Shaping a nanobody against an eL8/eL30/eS12/Gadd45 domain protein

The starting design is a 119-residue nanobody with no well-defined position on its target, a ribosomal protein eL8/eL30/eS12/Gadd45 domain-containing protein. All structures and binding outcomes here are computed, and none has been measured.

Target: MNNKDKALNLLGLAQRAGKLVTGQGPVLESIRSKRGYYVILAKDASPRSIKQFTDKCHSYEIALNLDYTSEEISRAIGKNRKSCSLTDRGFAKSFASLHR

Starting nanobody: EVQLVESGGGLVQPGGSLRLSCAASGRTSSNYWDGWFRQAPGQEREFVALIDSDGSFIDYSDSAKGRFTISRDNAKNTVYLQMNSLKPEDTGVYFCAALDLSTSSELYWGQGTQVTVSS

Co-folded model of the target and the binder:
Amino acid sequence: MNNKDKALNLLGLAQRAGKLVTGQGPVLESIRSKRGYYVILAKDASPRSIKQFTDKCHSYEIALNLDYTSEEISRAIGKNRKSCSLTDRGFAKSFASLHR
Amino acid sequence: EVQLVESGGGLVQPGGSLRLSCAASGRTSSNYWDGWFRQAPGQEREFVALIDSDGSFIDYSDSAKGRFTISRDNAKNTVYLQMNSLKPEDTGVYFCAALDLSTSSELYWGQGTQVTVSS
């Protein structure tokens, strides 16, 4: 199993454990409140969305990942979504370690 | 269908140790993740540790790091959680969880084993 598959499965685990928020509104709120530790945004999101999330994550010093499509993210978490945010430090650290 | 049975819980004094076991049956794939979660009364289920199918990737929550060790014995289809330096805040029901990548993104849970840390 390669690191990309491991990372997507980790999102699924985080979702089932209640440690993942999903959807544009909740994810942006997790950035503003600093309850989100790592944001994943679909690389096939609109250029406007990518800019918005990049600016917010940079401003609040939150990690942002753009390695996955909306289809990959949605399949991993069991919901049709373009964005999610890891709200647990352990999951966030594990996800980050799979992308170096 | 994957079934998970936890064992090894009990009552222990602060500073003590316990070793939890999670025996799995019904796996049809070598592509899976296993983990431990815990739940104290009135609180949400909390991530503790996870391990992938060949043991090459392991991770812990901040509260578990340095005190708990997750491991696996694939010949016995069993995952372990060694808990050292136990504290009263570690009290709760510990659940084994499995994600089987070959069937769906469905997460399987055991019924849990009680761990109580009290003087």

Residues are numbered sequentially along each chain, not by an antibody scheme. Mutations are always in the binder, and each variant is compared with the template, the best design so far.

Binder Asn31, in CDR1, has no established contacts. Will Asn31Phe let the binder engage the target more strongly?

Result: No, predicted binding is weaker. The binder remains unsettled, so contacts cannot explain the loss.

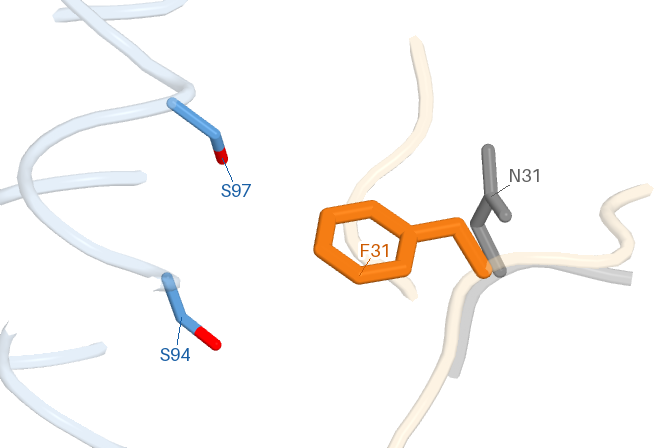
Asn31Phe near target Ser94 and Ser97, with the old side chain gray, the new one orange and target residues blue. Only one of the repeated predictions is pictured each time, with dashes for its possible hydrogen bonds; some don't hold up in repeat predictions, and the text doesn't count them.

Binder Leu50 and Asp52, in CDR2, also lack established partners. With Leu50Met and Asp52Lys, how would the binder fare?

Result: Likely worse than the template. No clear pose emerges, and the charge reversal cannot be separated from the methionine's effect.

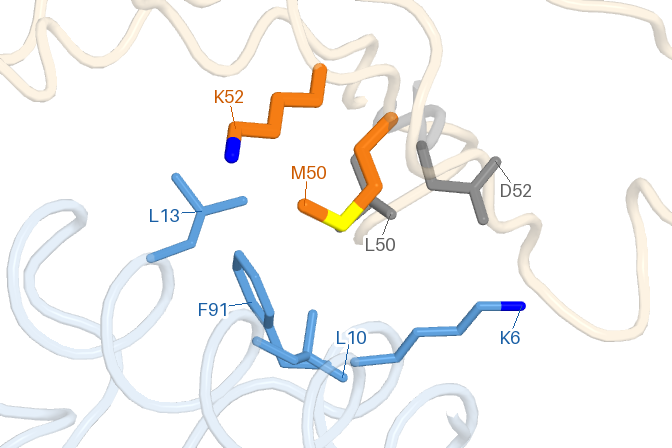
Leu50Met and Asp52Lys with target Lys6, Leu10, Leu13 and Phe91.

Binder Leu99, in CDR3, has no defined contacts. If the binder carried Leu99His, would binding get stronger?

Result: No, predicted binding stays about the same. His99 hydrogen-bonds to the side chain and backbone of target Asn9 and lies against Asn9, Gly12 and Leu13. These contacts bring no clear gain, and leucine stays.

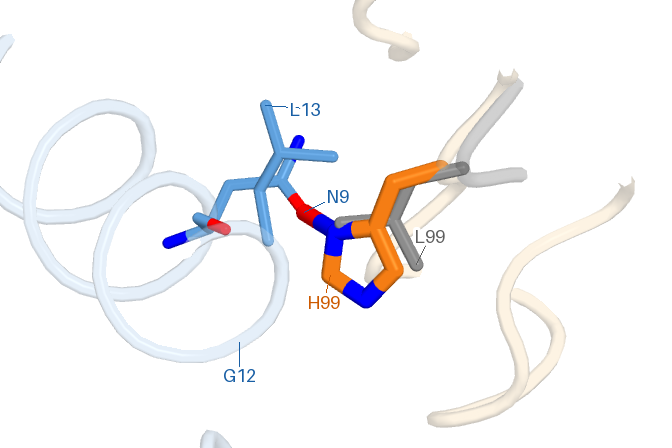
Leu99His with target Asn9, Gly12 and Leu13.

Binder Leu101, in CDR3, is likewise unplaced. True or false: the Leu101Val variant binds less tightly than the template.

Result: False; it is predicted to bind far more tightly. The binder now adopts a defined pose, with Val101 against target Asn9. A shorter, branched side chain may fit this helix surface better or steady the loop. This variant becomes the template.

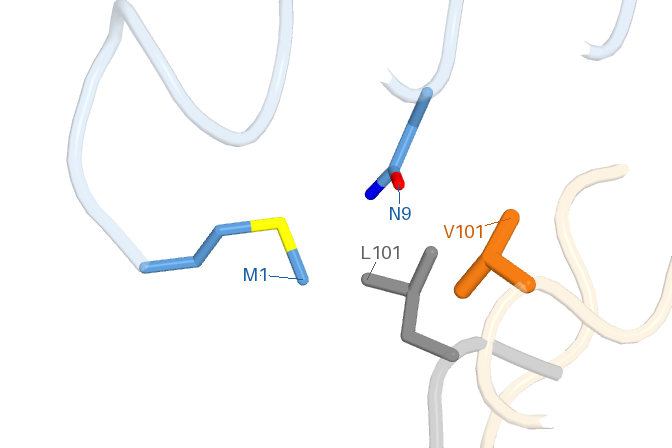
Leu101Val with target Met1 and Asn9.

Binder Phe57, in CDR2, rests against target Lys6 and Leu98. Will Phe57Ala strengthen engagement?

Result: No, modelled binding is much weaker, and the pose becomes uncertain. A methyl group probably cannot replace a ring that covers both the leucine and the lysine's hydrocarbon stem.

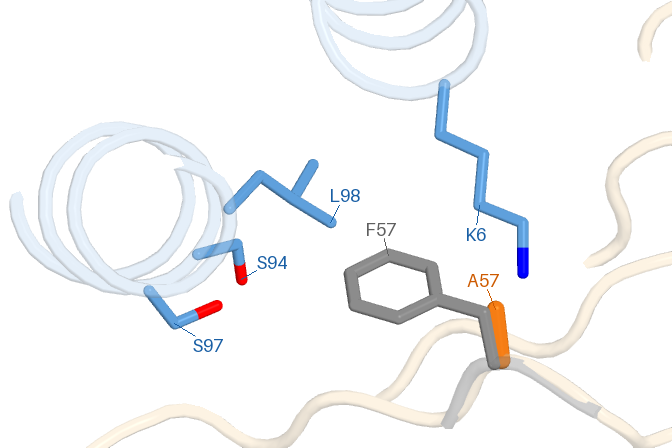
Phe57Ala with target Lys6, Ser94, Ser97 and Leu98.

How would the binder fare with Phe57Gln, which puts an amide in place of that ring beside target Lys6 and Leu98?

Result: Likely far worse, again without a reliable pose. Glutamine has more reach than alanine, so the two results suggest a need for broad nonpolar surface rather than length alone.

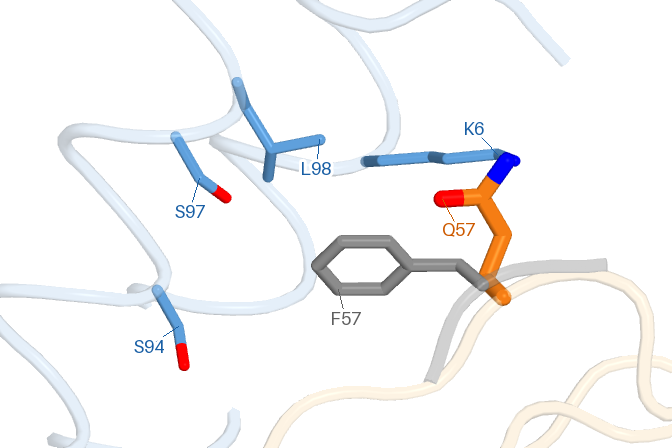
Phe57Gln with target Lys6, Ser94, Ser97 and Leu98.

Binder Leu50 grazes target Leu10 and Ser94, while Val101 meets Asn9. With Leu50Phe and Val101Tyr, would binding get stronger?

Result: No, it is predicted to weaken sharply, and the binder loses its defined placement. Either larger ring could crowd the interface.

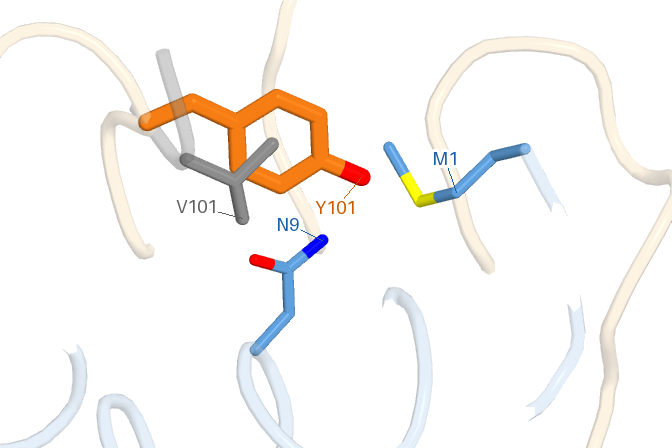
Val101Tyr with target Met1 and Asn9.

Binder Trp33, in CDR1, lies against target Lys6 and Asn9, and the backbone of Ser104, in CDR3, hydrogen-bonds to target Arg16. True or false: the variant with Trp33Asn and Ser104Glu binds less tightly.

Result: True, by a large predicted margin, with no settled pose. Losing the broad indole is a plausible cause, though the glutamate may also disturb CDR3.

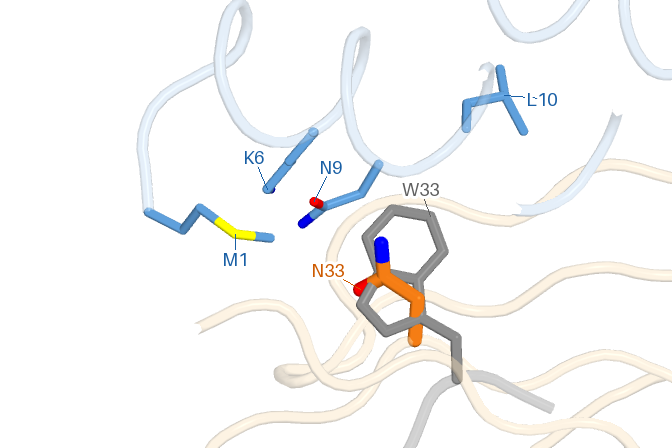
Trp33Asn with target Met1, Lys6, Asn9 and Leu10.

Binder Asp59, in CDR2, touches and hydrogen-bonds to target Ser94, while Ser105, in CDR3, brushes target Arg16. Will Asp59Tyr with Ser105Gly strengthen engagement?

Result: No, computed binding is far weaker and the placement is unclear. Tyrosine may be too bulky beside Ser94, or glycine may loosen the loop.

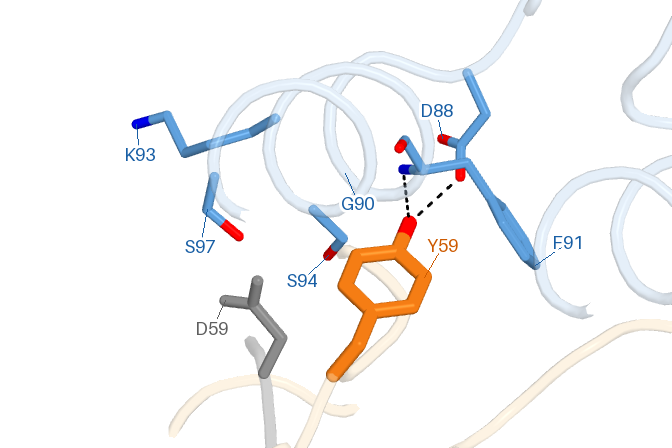
Asp59Tyr with target Gly90, Phe91, Lys93 and Ser94.

Binder Val101 sits against target Asn9. Were it changed by Val101Thr, how would the binder fare?

Result: Likely far worse. Thr101 still touches Asn9, so the contacts alone do not explain the drop. Threonine has nearly valine's shape, and burying its hydroxyl without a partner may be costly.

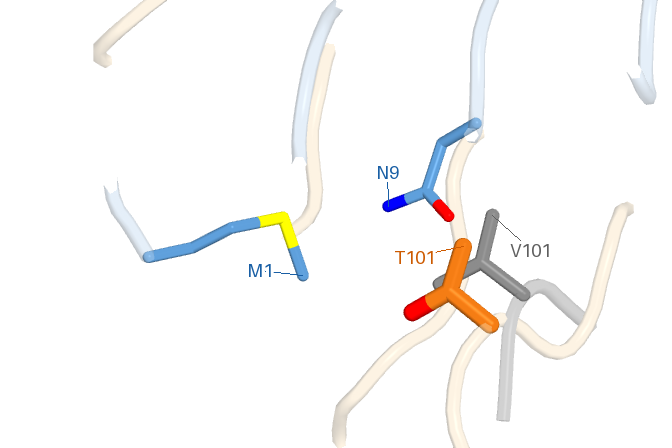
Val101Thr with target Met1 and Asn9.

Binder Phe57 contacts target Lys6 and Leu98, and Leu107, in CDR3, contacts target Arg16 and Ala17. With Phe57Thr and Leu107Phe, would binding get stronger?

Result: No, it is expected to weaken greatly. Thr57 hydrogen-bonds to Lys6 but loses the ring's packing, while Phe107 touches Leu13 and Arg16 and leaves Ala17. The earlier losses at position 57 make threonine a suspect, although neither mutation is isolated.

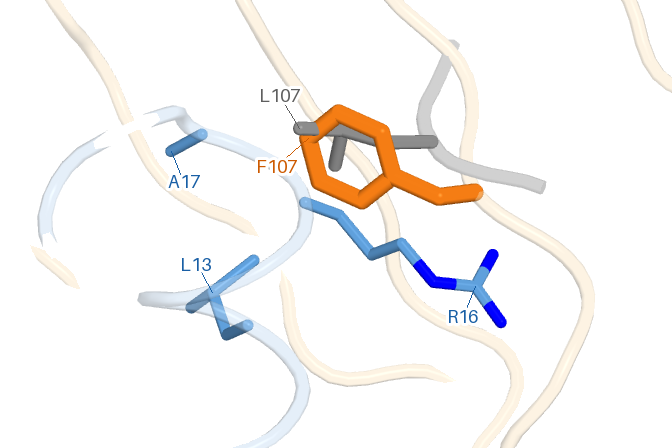
Leu107Phe with target Leu13, Arg16 and Ala17.

Binder Leu99 now leans on target Leu13. True or false: the Leu99Ala variant binds less tightly.

Result: True; predicted binding falls steeply, and no dependable pose remains. Alanine is probably too short to maintain this hydrophobic contact.

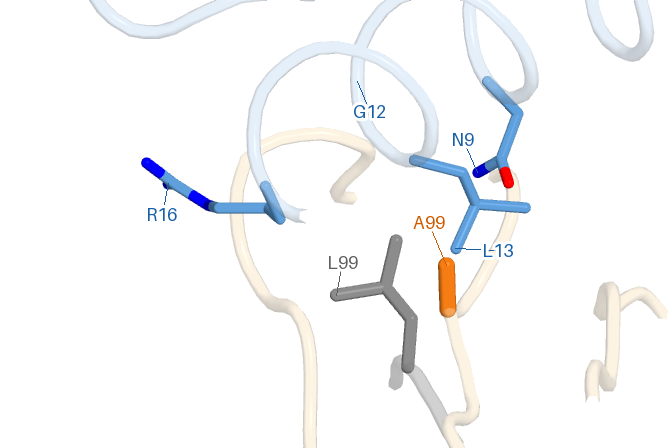
Leu99Ala with target Asn9, Gly12, Leu13 and Arg16.

Binder Asp59 has its hydrogen bond to target Ser94. Will Asp59Trp strengthen engagement?

Result: No, modelled binding is much weaker. Trp59 still touches Ser94 but loses the hydrogen bond, and binder Leu107 gains contact with target Leu13. A small polar group seems better suited beside this serine than a large ring.

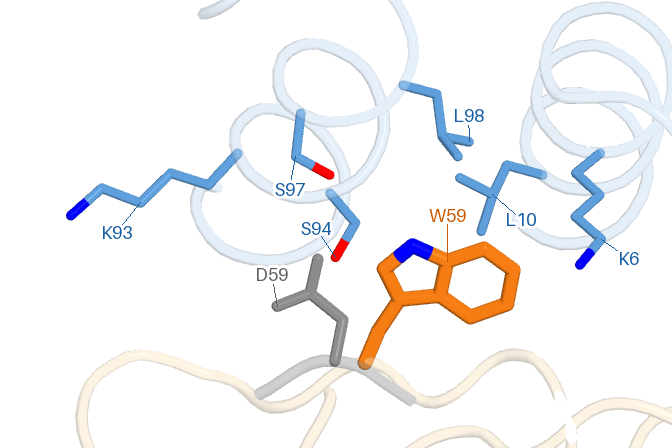
Asp59Trp with target Lys93, Ser94, Ser97 and Leu98.

Binder Ser53, in CDR2, has no lasting target contact, while Asp59 bonds to target Ser94. With Ser53Asp and Asp59Asn, how would the binder fare?

Result: Likely better than the template. Asp53 also lacks a steady partner, Asn59 keeps the packing and hydrogen bond, and binder Leu107 reaches target Leu13. The Ser94 bond evidently needs no charge, but the contacts do not show which mutation helps. Both enter the template.

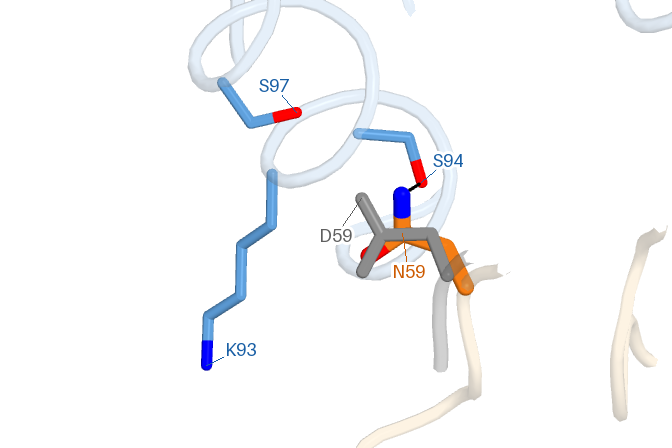
Asp59Asn with target Lys93, Ser94 and Ser97.

Binder Asp52 forms a salt bridge with target Lys6, and Leu107 lies against target Leu13, Arg16 and Ala17. With Asp52Thr and Leu107Arg, would binding get stronger?

Result: No, it is predicted to weaken greatly, leaving the pose unresolved. The pair removes Lys6's charged partner and puts a positive charge near Arg16, and either could be responsible.

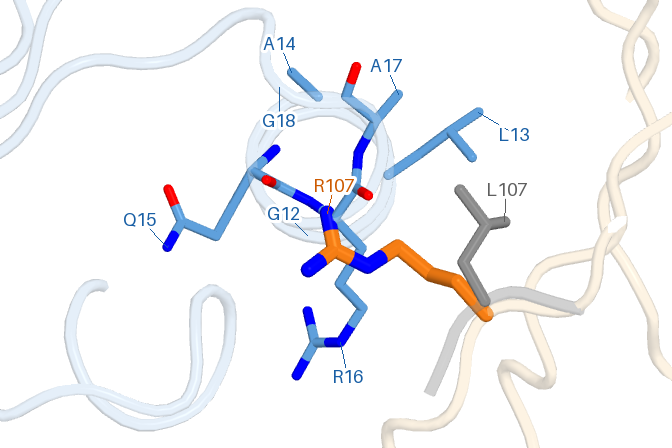
Leu107Arg with target Leu13, Arg16 and Ala17.

Binder Ser105 skims target Arg16, and Leu107 covers Leu13, Arg16 and Ala17. True or false: the variant with Ser105Gly and Leu107Gln binds less tightly.

Result: True, and the computed loss is large, with no firm placement. Glutamine may suit this largely nonpolar patch poorly, but Ser105Gly also appeared in an earlier weakened variant and could contribute.

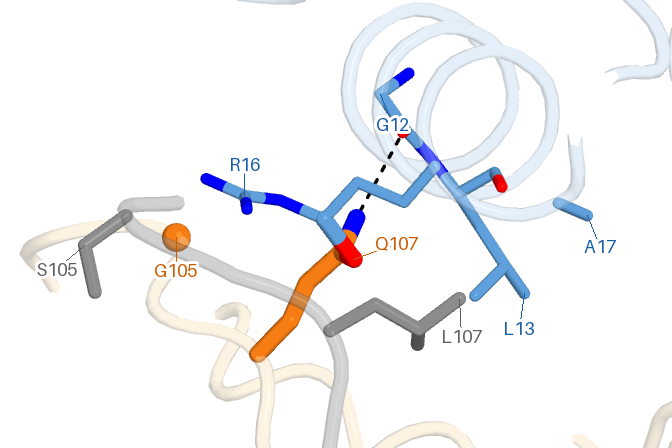
Leu107Gln and Ser105Gly with target Gly12, Leu13, Arg16 and Ala17.

Binder Trp33 contacts target Lys6, Asn9 and Leu10, while Phe57 now touches target Ser94 and Leu98. Will Trp33His with Phe57Leu strengthen engagement?

Result: No, predicted binding is far weaker and the pose is ill-defined. Both side chains shrink, suggesting that a smaller ring and a smaller hydrophobic group together cover too little surface.

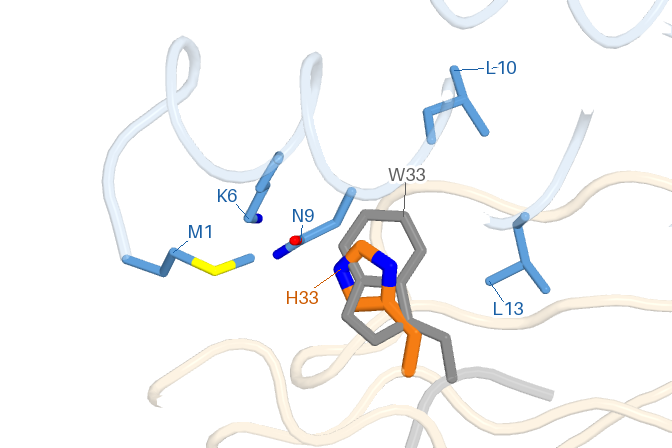
Trp33His with target Lys6, Asn9, Leu10 and Leu13.

Binder Leu99 rests on target Leu13. Were the binder to carry Leu99Tyr, how would it fare?

Result: Likely better than the template. Tyr99 spans target Gly12, Leu13 and Arg16 and hydrogen-bonds to Arg16, while binder Trp33 gains contact with Leu13. Glycine's lack of a side chain probably leaves room for the ring, and tyrosine reaches a partner that histidine did not in the starting design. The mutation is kept.

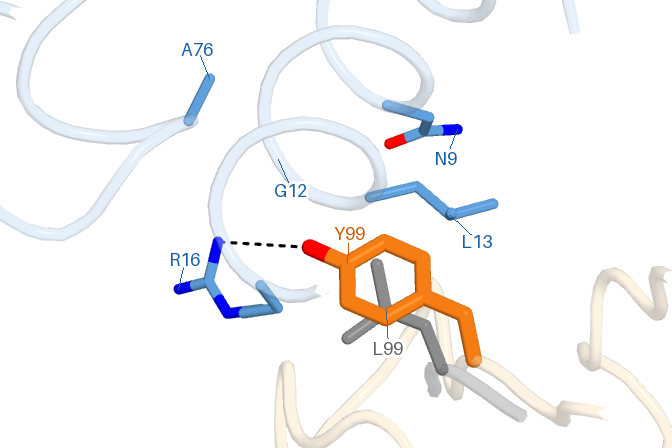
Leu99Tyr with target Asn9, Gly12, Leu13 and Arg16.

The best design overall carries Ser53Asp, Asp59Asn, Leu99Tyr and Leu101Val. It has a well-defined modelled interface and is predicted to bind far better than the start.

Final nanobody: EVQLVESGGGLVQPGGSLRLSCAASGRTSSNYWDGWFRQAPGQEREFVALIDDDGSFINYSDSAKGRFTISRDNAKNTVYLQMNSLKPEDTGVYFCAAYDVSTSSELYWGQGTQVTVSS

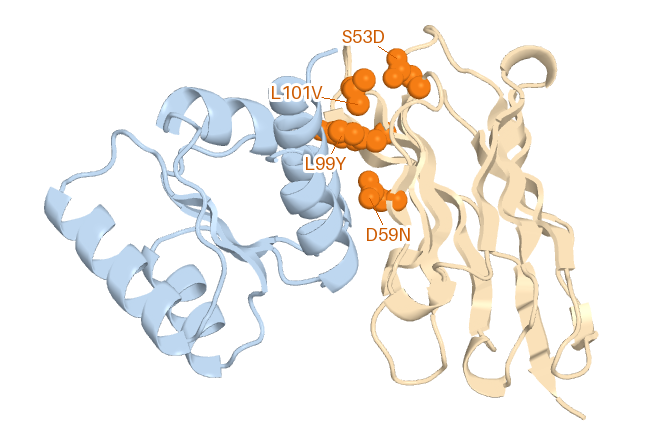
The final complex, with the target pale blue, the binder pale orange and the side chains that differ from the start as orange spheres.

The predictions favor a binder that covers the target's helical surfaces from Lys6 to Ala17 and from Gly90 to Leu98. The clearest preferences are a compact nonpolar valine at binder position 101 against Asn9, tyrosine at 99 across Gly12, Leu13 and Arg16, and phenylalanine at 57 over Lys6, Ser94 and Leu98. Position 59 appears to want a small polar residue beside Ser94, although Asn59 retains only its packing in the final model.

Binder Trp33 over target Lys6, Asn9, Leu10 and Leu13, Asp52 paired with Lys6, and Leu107 against Arg16 and Ala17 also look worth keeping, though they were only changed in double mutants. Binder Ser56 hydrogen-bonds to Lys6, and the backbone of Ser105 to Arg16.

The framework adds contacts that no variant tests. Binder Phe37, Phe47 and Trp109 together cover target Ala17, Gly90 and Phe91, while Glu44 forms a salt bridge with target Lys19, and Asp62 with target Arg89 and Lys93.

The predictions argue against small or polar replacements at binder position 57, alanine at 99, threonine or the original leucine at 101, and bulky rings at 59. They favor close nonpolar packing on the helices, with acidic partners for the surrounding positive charges.